The target is a eukaryotic 14-3-3 domain-containing protein.

Target sequence: MAVVPENLSREQYVYLAKLAEQAKRYEEMVSFMEKLVVGSAAAGSELTVEERNLLSVAYKNVIGSLWAAWRIVLSIEQKEESRVDKDRP

Starting nanobody, numbered sequentially along its chain: QVQLQESGGGLVQPGGSLRLSCAASGSSFILNIAGWYRQAPGKQREQVATIALTGYINYADSVKGRFTISRDNAKNTVYLQMNSLKPEDTAVYYCNAWLMDRDGVLIESWGQGTQVTVSS

This is the structural model for those sequences.
């Protein structure tokens, strides 16, 4: 069980998120980046491009299995719509 | 595109309660980080409460113990229960959310705002 430190600087959270990414520990990476985002919201500051990219990578890897199931559901829906639309053109 | 639809604002007396809701429309998005912000006339927008996908929550000091943020992931909805309201809580309240689409693209969206007025 990993304990996510509280009250670190933004730069420290970025550093930890990059280490977690290299280790493929994406749930930890999400935790670090979420604390960064929540802290930057409390401070009234915007995310940098690097911070936004790290947040995106973290979430993409954590919710990837949800997206796989989601794509199966949407693929079924599109097949039904495609059969109807196929007769159009 | 995704739209955030706020509801639940209004006029209430000091000590009263309101519950704000913010729903993300669009079945193609997953709500990740969401929060409530407020802006009073002549002041900068400030964070009120934020809730992350992992369940991590942060409150502004001025609302701790009075406001409660929660989320319903099945409905892509975030809530703010506002109790023991004070005149200084008067502001336009905005929903903000980070959402991920089915292609893995993360976007940030803001609601249009809902007025909360606390006055006797």
């Amino acid at each position: 069980m990993a304990v996510v430190p509280e009250n670190l600087s933004r730069e420290q959270y970025v550093y930890l998120a990059k280490l977690a990414e290299q280790a493929k520990r994406y749930e930890e990476m999400v935790s670090f980046m979420e604390k960064l985002v929540v802290g930057s919201a409390a401070a009234g500051s915007e995310l940098t491009v690097e911070e936004r990219n790290l947040l995106s990578v973290a979430y993409k890897n954590v919710i990837g299995s949800l997206w796989a199931a989601w794509r199966i559901v949407l693929s079924i829906e599109q097949k039904e719509e495609s059969r109807v639309d196929k007769d159009r053109p | 595109q995704v739209q955030l639809q706020e509801s639940g604002g209004g006029l209430v007396q000091p000590g009263g309660s309101l519950r704000l809701s913010c729903a993300a429309s669009g079945s193609s998005f997953i709500l990740n980080i969401a929060g409530w912000y407020r802006q009073a006339p002549g002041k900068q927008r400030e964070q009120v409460a934020t809730i992350a996908l992992t369940g991590y929550i942060n409150y502004a000091d001025s609302v701790k113990g009075r406001f409660t943020i929660s989320r319903d992931n099945a409905k892509n909805t975030v809530y703010l229960q506002m109790n023991s309201l004070k005149p200084e809580d008067t502001a336009v309240y905005y929903c903000n959310a980070w959402l991920m689409d089915r292609d893995g693209v993360l976007i940030e969206s803001w609601g249009q705002g809902t007025q909360v007025t606390v006055s006797s």

All structures and changes in binding described here come from computational prediction, and none has been observed experimentally.

## Candidate 1: N58Y

Asn58, in the nanobody's CDR2, rests against the target's Val38. Replacing it with tyrosine is predicted to strengthen binding. Tyr58 keeps Val38 and also reaches the target's Ala42, while the nanobody's framework residue Gln47 gains a hydrogen bond to the Ala42 backbone. The ring probably covers this small nonpolar patch better than a short amide can. This candidate becomes the parent, the design on which further mutations are made.

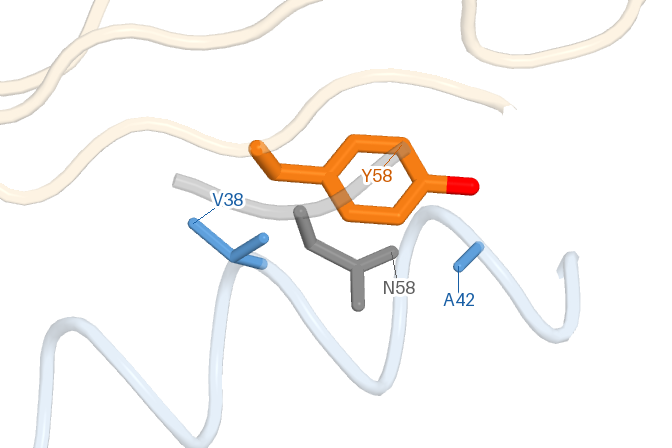
N58Y beside Val38 and Ala42, with the old side chain in gray, the new one in orange and the target's residues in blue. Only one of the repeated predictions is pictured each time, with dashes for its possible hydrogen bonds; the text follows the consensus of the predictions, so the two can differ.

## Candidate 2: I107V

Ile107 lies in CDR3 and has no consistent contact with the target. Shortening it to valine leaves predicted binding essentially unchanged. Val107 makes no lasting contact either, so the missing methyl group presumably matters little to the interface. The parent keeps Ile107.

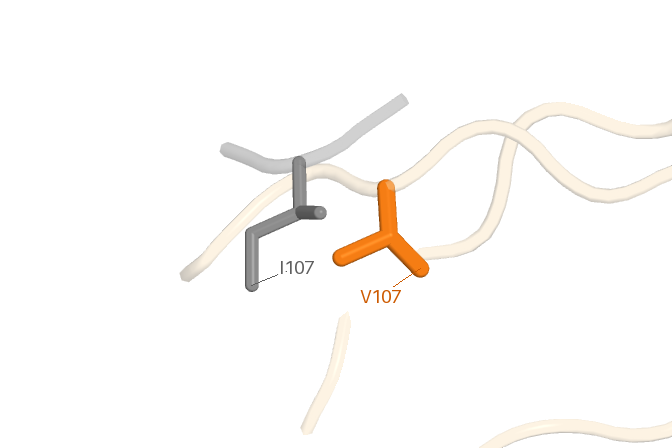
I107V, with no target residue near enough to be drawn.

## Candidate 3: I33L

In CDR1, Ile33 nestles against the target's Glu34, Val37 and Tyr59. The switch to its isomer leucine is computed to be neutral. Leu33 holds the first two contacts and loses Tyr59, while in CDR3 Leu106 picks up that tyrosine and Arg102 meets the target's Trp70. The site seems to accept either shape of large aliphatic side chain. Ile33 stays.

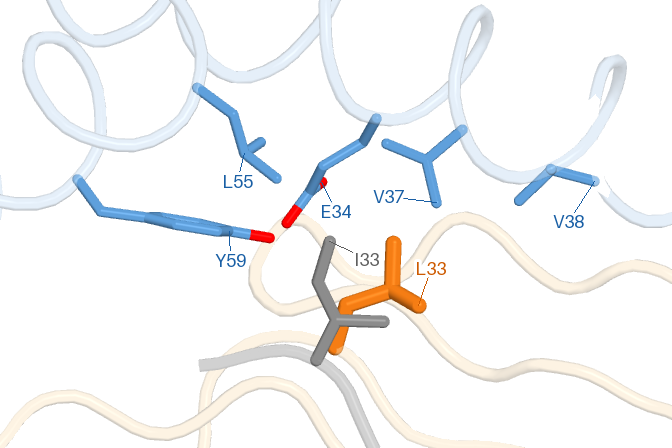
I33L among the target's Glu34, Val37, Val38, Leu55 and Tyr59.

## Candidate 4: S27R+N32M

Both mutations fall in CDR1, where Ser27 only grazes the target's Trp70 and Asn32 leans on its Tyr59. The pair comes out level with the parent in the prediction.

Arg27 remains peripheral, brushing the target's Trp70 and Glu81. Met32 extends from Tyr59 to the target's Ile63 and Leu66, but the nanobody's Glu108 loses its salt bridge to the target's Arg52. Gain and loss may cancel, and neither mutation is kept.

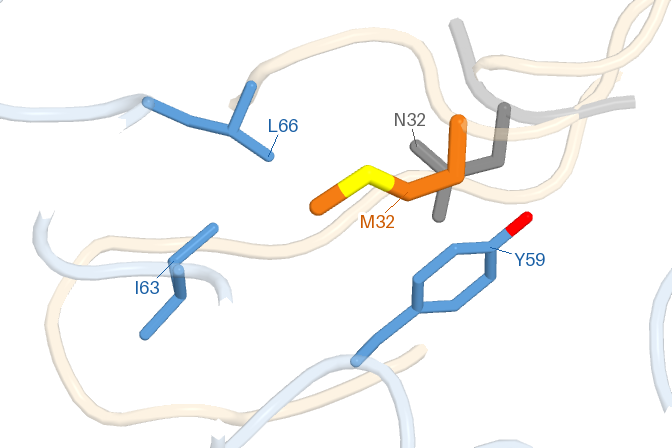
N32M near the target's Tyr59, Ile63 and Leu66.

## Candidate 5: I33A

This candidate cuts Ile33 back to alanine, removing most of the side chain that meets the target's Glu34, Val37 and Tyr59. The mutation is predicted to destabilize the complex.

Ala33 makes a backbone hydrogen bond to Tyr59, but all three packing contacts vanish. The nanobody's Gln47 and Thr54 also pack less closely against the target. Since leucine is tolerated here, the likely requirement is enough hydrophobic bulk to fill the space. The parent retains Ile33.

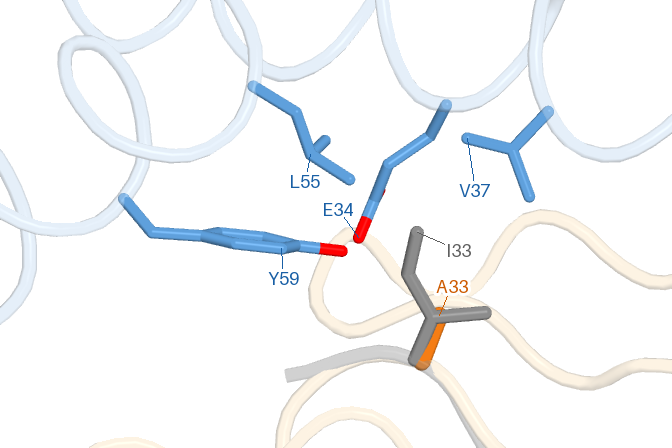
I33A with the target's Glu34, Val37, Leu55 and Tyr59.

## Candidate 6: I30R

Ile30 of CDR1 sits on a hydrophobic patch formed by the target's Ile63, Leu66 and Trp67. Arginine in its place is predicted to boost binding.

Arg30 lies against Trp67 and Trp70 of the target. Nearby contacts shuffle: the nanobody's Leu53 moves from Tyr59 to Leu66, and Leu106 meets Tyr59 as Ile33 leaves it. Arginine plausibly suits the tryptophans because its long stem can lie along a ring and its flat, charged tip can form cation–π interactions. I30R joins N58Y in the parent.

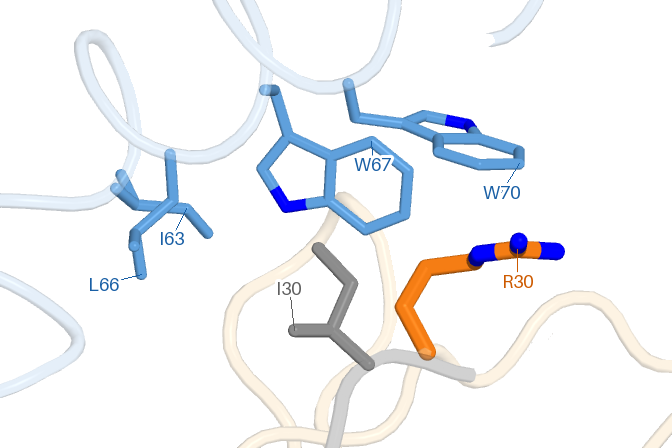
I30R alongside the target's Ile63, Leu66, Trp67 and Trp70.

## Candidate 7: R102F+D103E

In CDR3, Arg102 touches the target's Trp67, and Asp103 skims its Ile63. Mutating them to phenylalanine and glutamate makes no appreciable difference to predicted binding. Phe102 keeps Trp67 and adds the target's Arg71, whereas Glu103 finds no steady partner. This part of the loop appears permissive, and the parent is unchanged.

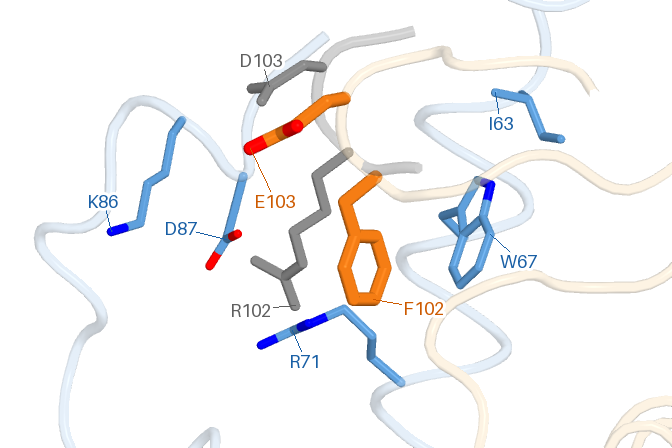
R102F+D103E with the target's Ile63, Trp67, Arg71, Lys86 and Asp87.

## Candidate 8: T54S+Y58H

Thr54 in CDR2 presses against the target's Glu34 and hydrogen-bonds to it through both backbone and side chain. Tyr58 covers the target's Val38 and Ala42. With serine and histidine at these positions, the candidate is computed to bind about as well as the parent.

Ser54 preserves both hydrogen bonds, suggesting that threonine's hydroxyl matters more than its methyl. His58 still offers Val38 a ring, although the Ala42 contact and the hydrogen bond from the nanobody's Gln47 disappear. Those two interactions evidently are not indispensable. The pair is not carried forward.

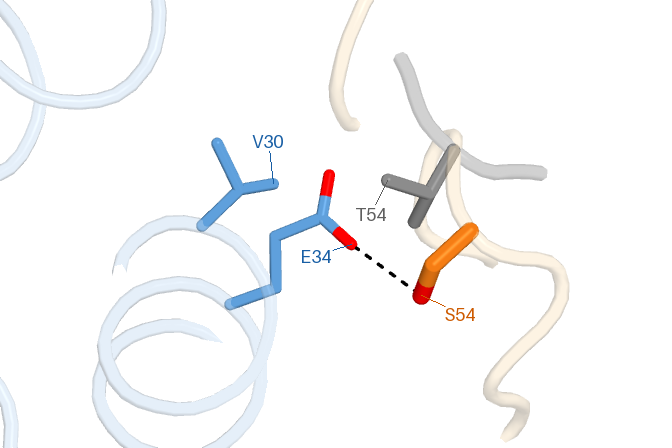
T54S next to the target's Val30 and Glu34.

## Candidate 9: Y56D

Tyr56, also in CDR2, lies across the target's Lys35 and Val38. Exchanging it for aspartate is computed to be unfavorable.

Asp56 forms a salt bridge with Lys35 but no longer reaches Val38. The framework residues Tyr37 and Gln47 also lose their contacts with the target's Ala41 and Ala42. A surface ion pair, which must compete with water, is probably poor compensation for the nonpolar area a ring buries. Tyr56 remains.

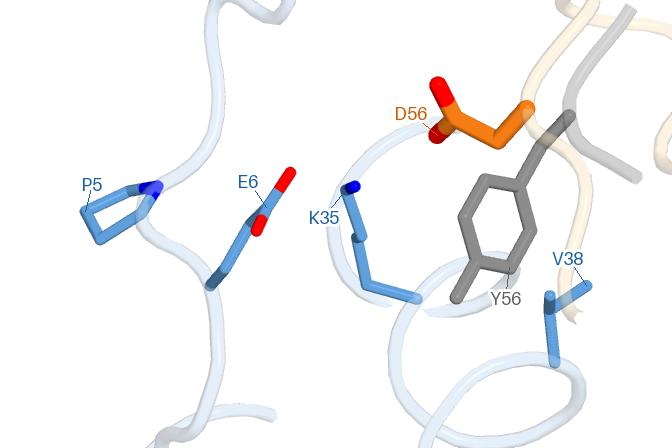
Y56D with the target's Pro5, Glu6, Lys35 and Val38.

## Candidate 10: R102K+L106Y

These mutations replace two CDR3 residues: Arg102, which contacts the target's Trp67, and Leu106, which fits against its Leu55, Ser56 and Tyr59. Together they are predicted to weaken binding sharply.

Lys102 still meets Trp67, and Tyr106 keeps Leu55 and Tyr59 but loses Ser56. Contacts elsewhere actually increase, so the contact pattern hardly explains so large a drop. A bulky ring may fit poorly in leucine's place, though the two mutations are not tested separately. Both are discarded.

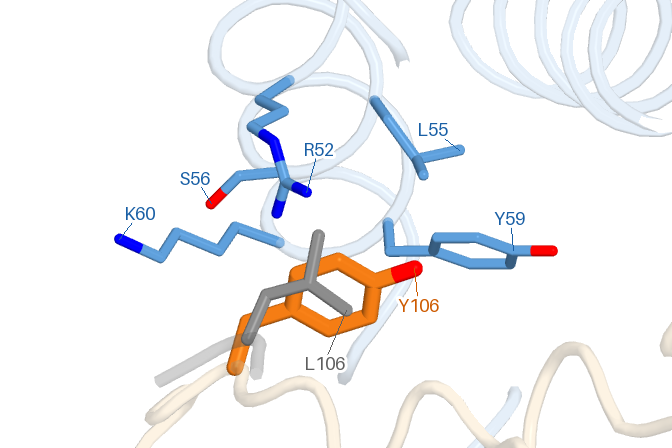
L106Y among the target's Arg52, Leu55, Ser56, Tyr59 and Lys60.

## Candidate 11: R30W+N32Y

Two aromatic side chains enter CDR1, replacing Arg30, which lies on the target's Trp67 and Trp70, and Asn32, which touches its Tyr59. This candidate comes out behind in the prediction.

Trp30 retains only Trp70, while Tyr32 reaches Tyr59 and Ile63. Contacts in CDR3 rearrange as well: Trp98 trades the target's Leu55 for Val37, and Met100 trades Ile63 for Lys60. Two large rings may be hard to accommodate without disturbing the fit, and the parent stays as it is.

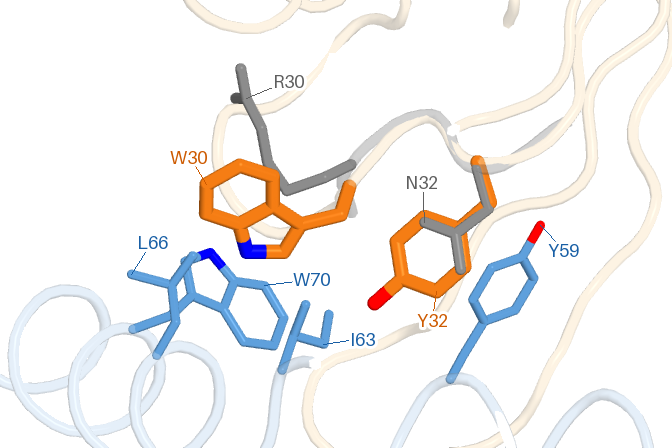
R30W+N32Y near the target's Tyr59, Ile63, Leu66 and Trp70, with the old binder superimposed on the new pose.

## Candidate 12: N32L+G104S

Asn32 contacts the target's Tyr59, while Gly104 in CDR3 makes only glancing contact with its Ser56, Lys60 and Ile63. Introducing leucine and serine is predicted to stabilize the complex.

Leu32 spans Tyr59 and Ile63, and Ser104 settles against Lys60. The nanobody's Ile33 and Leu53 regain Tyr59, although Leu106 leaves it and Arg102 leaves Trp67. Leucine likely matches this hydrophobic surface better than asparagine, and serine may restrain a flexible loop, but their contributions cannot be separated. Both enter the parent.

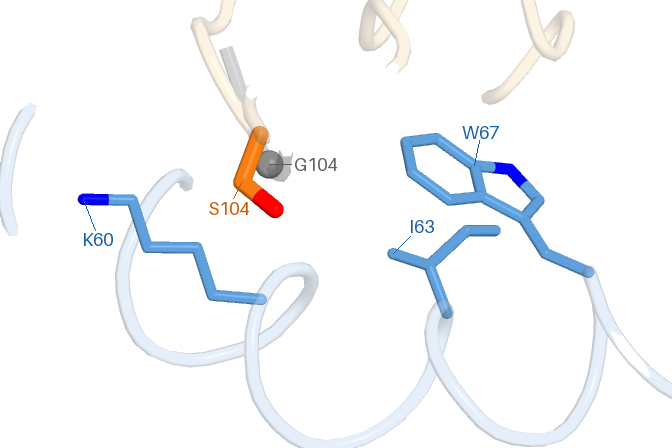
G104S beside the target's Lys60, Ile63 and Trp67.

## Candidate 13: L53F+T54N

Leu53 and Thr54 of CDR2 each make a backbone hydrogen bond to the target's Glu34. Leu53 also touches the target's Tyr59 and Leu66, and Thr54 adds a side-chain hydrogen bond to Glu34. The double mutation is predicted to diminish binding.

The backbone bonds survive, but Phe53 exchanges Leu66 for Ile63, and the Asn54 side chain bonds to the target's Ser31 instead of Glu34. Losing the hydroxyl's bond to glutamate, which serine preserves, is one plausible cause, and the larger ring is another. Neither mutation is adopted.

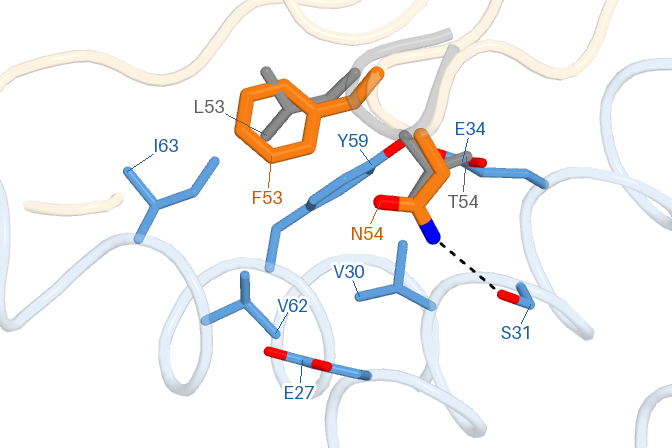
L53F+T54N with the target's Glu27, Val30, Ser31, Glu34, Tyr59, Val62 and Ile63.

## Candidate 14: L32M+S104M

Methionine replaces both Leu32, which bridges the target's Tyr59 and Ile63, and Ser104, which touches its Lys60. The combination is computed to be unfavorable.

Met32 contacts only Tyr59 here, less than it reaches in candidate 4, and Met104 finds nothing beyond Lys60. The longer, more flexible chains may cost more to immobilize while burying no new target residue. Leu32 and Ser104 are retained.

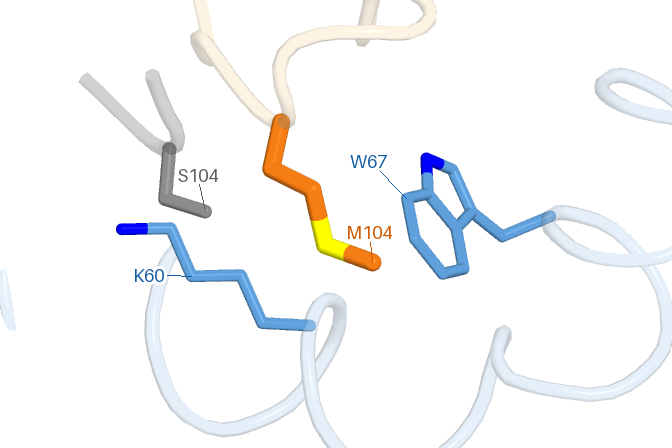
S104M near the target's Lys60 and Trp67.

## Candidate 15: D101N

Asp101 in CDR3 lies at the fringe of the target's Trp67. Removing its charge with asparagine has no clear effect on predicted binding. Asn101 stays just as marginal, while its neighbor Arg102 regains contact with Trp67. The charge seems unimportant here, and the parent keeps Asp101.

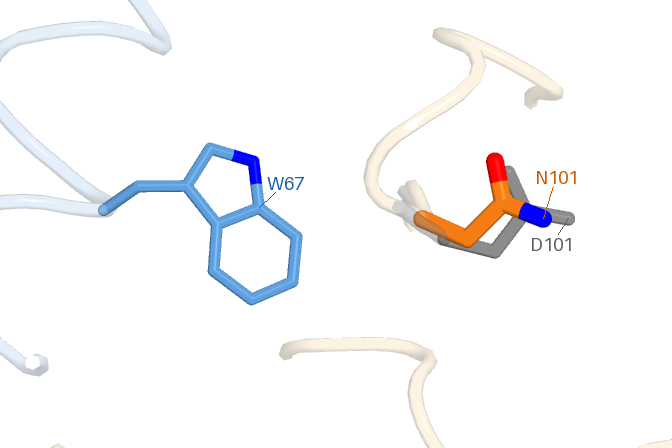
D101N by the target's Trp67, with the old binder overlaid on the new pose.

## Candidate 16: Y56Q

Glutamine, polar but uncharged, takes the place of the Tyr56 ring that covers the target's Lys35 and Val38. This mutation is predicted to weaken binding.

Gln56 touches Lys35 and hydrogen-bonds both to it and to the backbone of the target's Ser31. However, it loses Val38, and the nanobody's Tyr58 slips off Ala42. As with aspartate, new polar interactions apparently cannot replace the ring's coverage of Val38. Tyr56 stays in the parent.

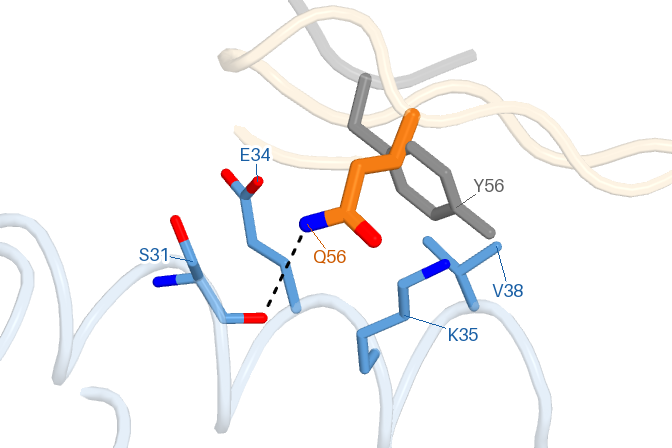
Y56Q with the target's Ser31, Glu34, Lys35 and Val38.

## Candidate 17: L32I+T50R

Leu32, against the target's Tyr59 and Ile63, becomes isoleucine, and Thr50 of CDR2, against the target's Val38, becomes arginine. The candidate comes out far behind in the prediction.

Ile32 loses Ile63, and Arg50 contacts the target's Val37 instead of Val38. The nanobody's Gln47 also lets go of Ala42, and Leu53 loses its backbone hydrogen bond to Glu34. A long, charged side chain in threonine's small space may pry these surfaces apart, though isoleucine could share the blame. The parent takes neither mutation.

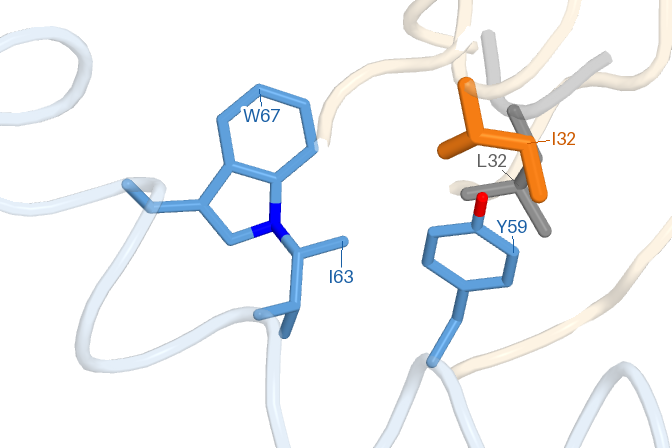
L32I near the target's Tyr59, Ile63 and Trp67.

## Candidate 18: L32Q

This time Leu32 alone changes, putting a glutamine where it meets the target's Tyr59 and Ile63. The swap is predicted to destabilize the complex.

Gln32 holds only Tyr59, and the nanobody's Tyr58 loses Ala42. This single mutation shows that leucine matters in the model, probably because an amide suits the nonpolar surface poorly. Reaching Ile63 is not a guarantee, since candidates 4 and 11 do so without a net gain. Leu32 is kept.

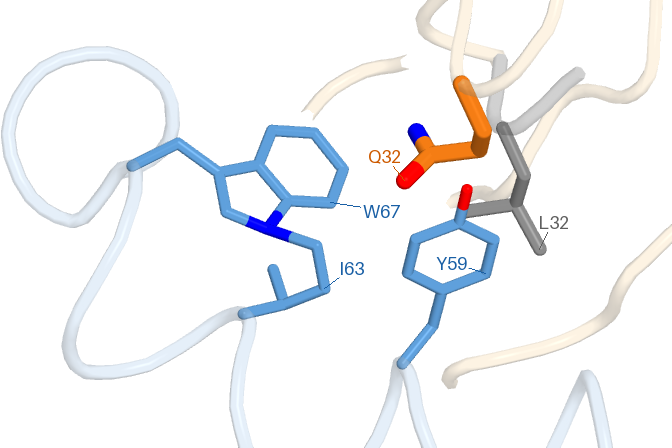
L32Q beside the target's Tyr59, Ile63 and Trp67.

## Candidate 19: R30K+L106H

In the current parent, Arg30 stretches across the target's Ile63, Leu66, Trp67 and Trp70, while Leu106 touches its Leu55 and Ser56. Substituting lysine and histidine is predicted to diminish binding greatly.

Lys30 keeps only the two tryptophans, and His106 only Ser56. Lysine lacks arginine's broad, flat tip, and histidine is a polar partner for Leu55, so either could contribute. Both candidates that put a ring at position 106 suffer large predicted losses, which hints that leucine is preferred, although each carries a second mutation. The parent is unchanged.

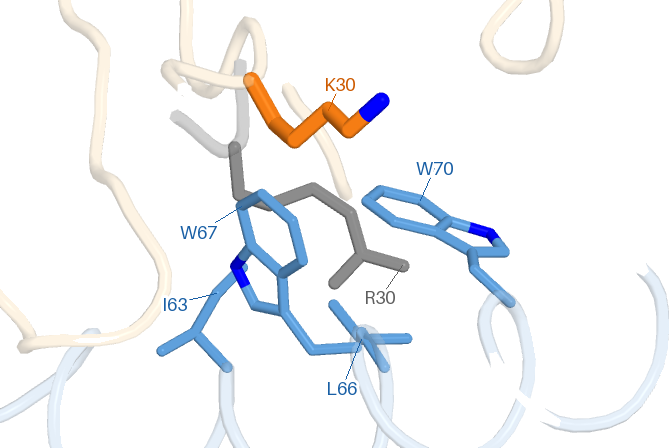
R30K with the target's Ile63, Leu66, Trp67 and Trp70.

## The final design

The best design overall is candidate 12, which carries I30R+N32L+N58Y+G104S. It comes out far ahead of the starting nanobody in the prediction, and its interface is modelled with confidence.

Final sequence: QVQLQESGGGLVQPGGSLRLSCAASGSSFRLLIAGWYRQAPGKQREQVATIALTGYIYYADSVKGRFTISRDNAKNTVYLQMNSLKPEDTAVYYCNAWLMDRDSVLIESWGQGTQVTVSS

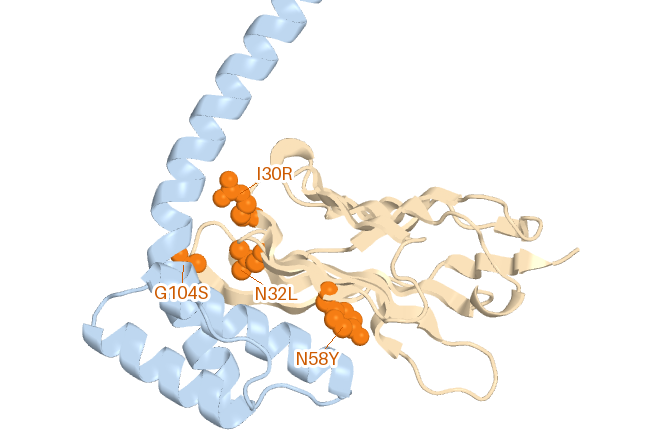
The whole final complex, with the target in pale blue, the nanobody in pale orange and the side chains that differ from the start as orange spheres.

## What the predictions favor against this target

The predictions favor close coverage of two helical surfaces. On the first, the target's Val38 and its neighbors suit a ring at nanobody position 58, tyrosine at 56 and probably a compact residue such as threonine at 50. The target's Glu34 takes hydrogen bonds from the backbone at 53 and 54 and from a small hydroxyl side chain at 54.

On the second, the target's Tyr59 and Ile63 suit leucine at nanobody position 32, and its Trp67 and Trp70 suit arginine at 30. Position 33, between the two surfaces, needs the bulk of isoleucine or leucine. In CDR3, Leu106 is best preserved and Ser104 is worth keeping, while Trp98 and Met100 make broad contacts but are untested. Positions 27, 101 to 103 and 107 appear to offer little gain.

The predictions argue against shrinking position 33, putting glutamine at 32, or trading Tyr56 for polar interactions. On the weaker evidence of paired mutations, they also disfavor arginine at 50, rings at 106 and two large aromatics at 30 and 32.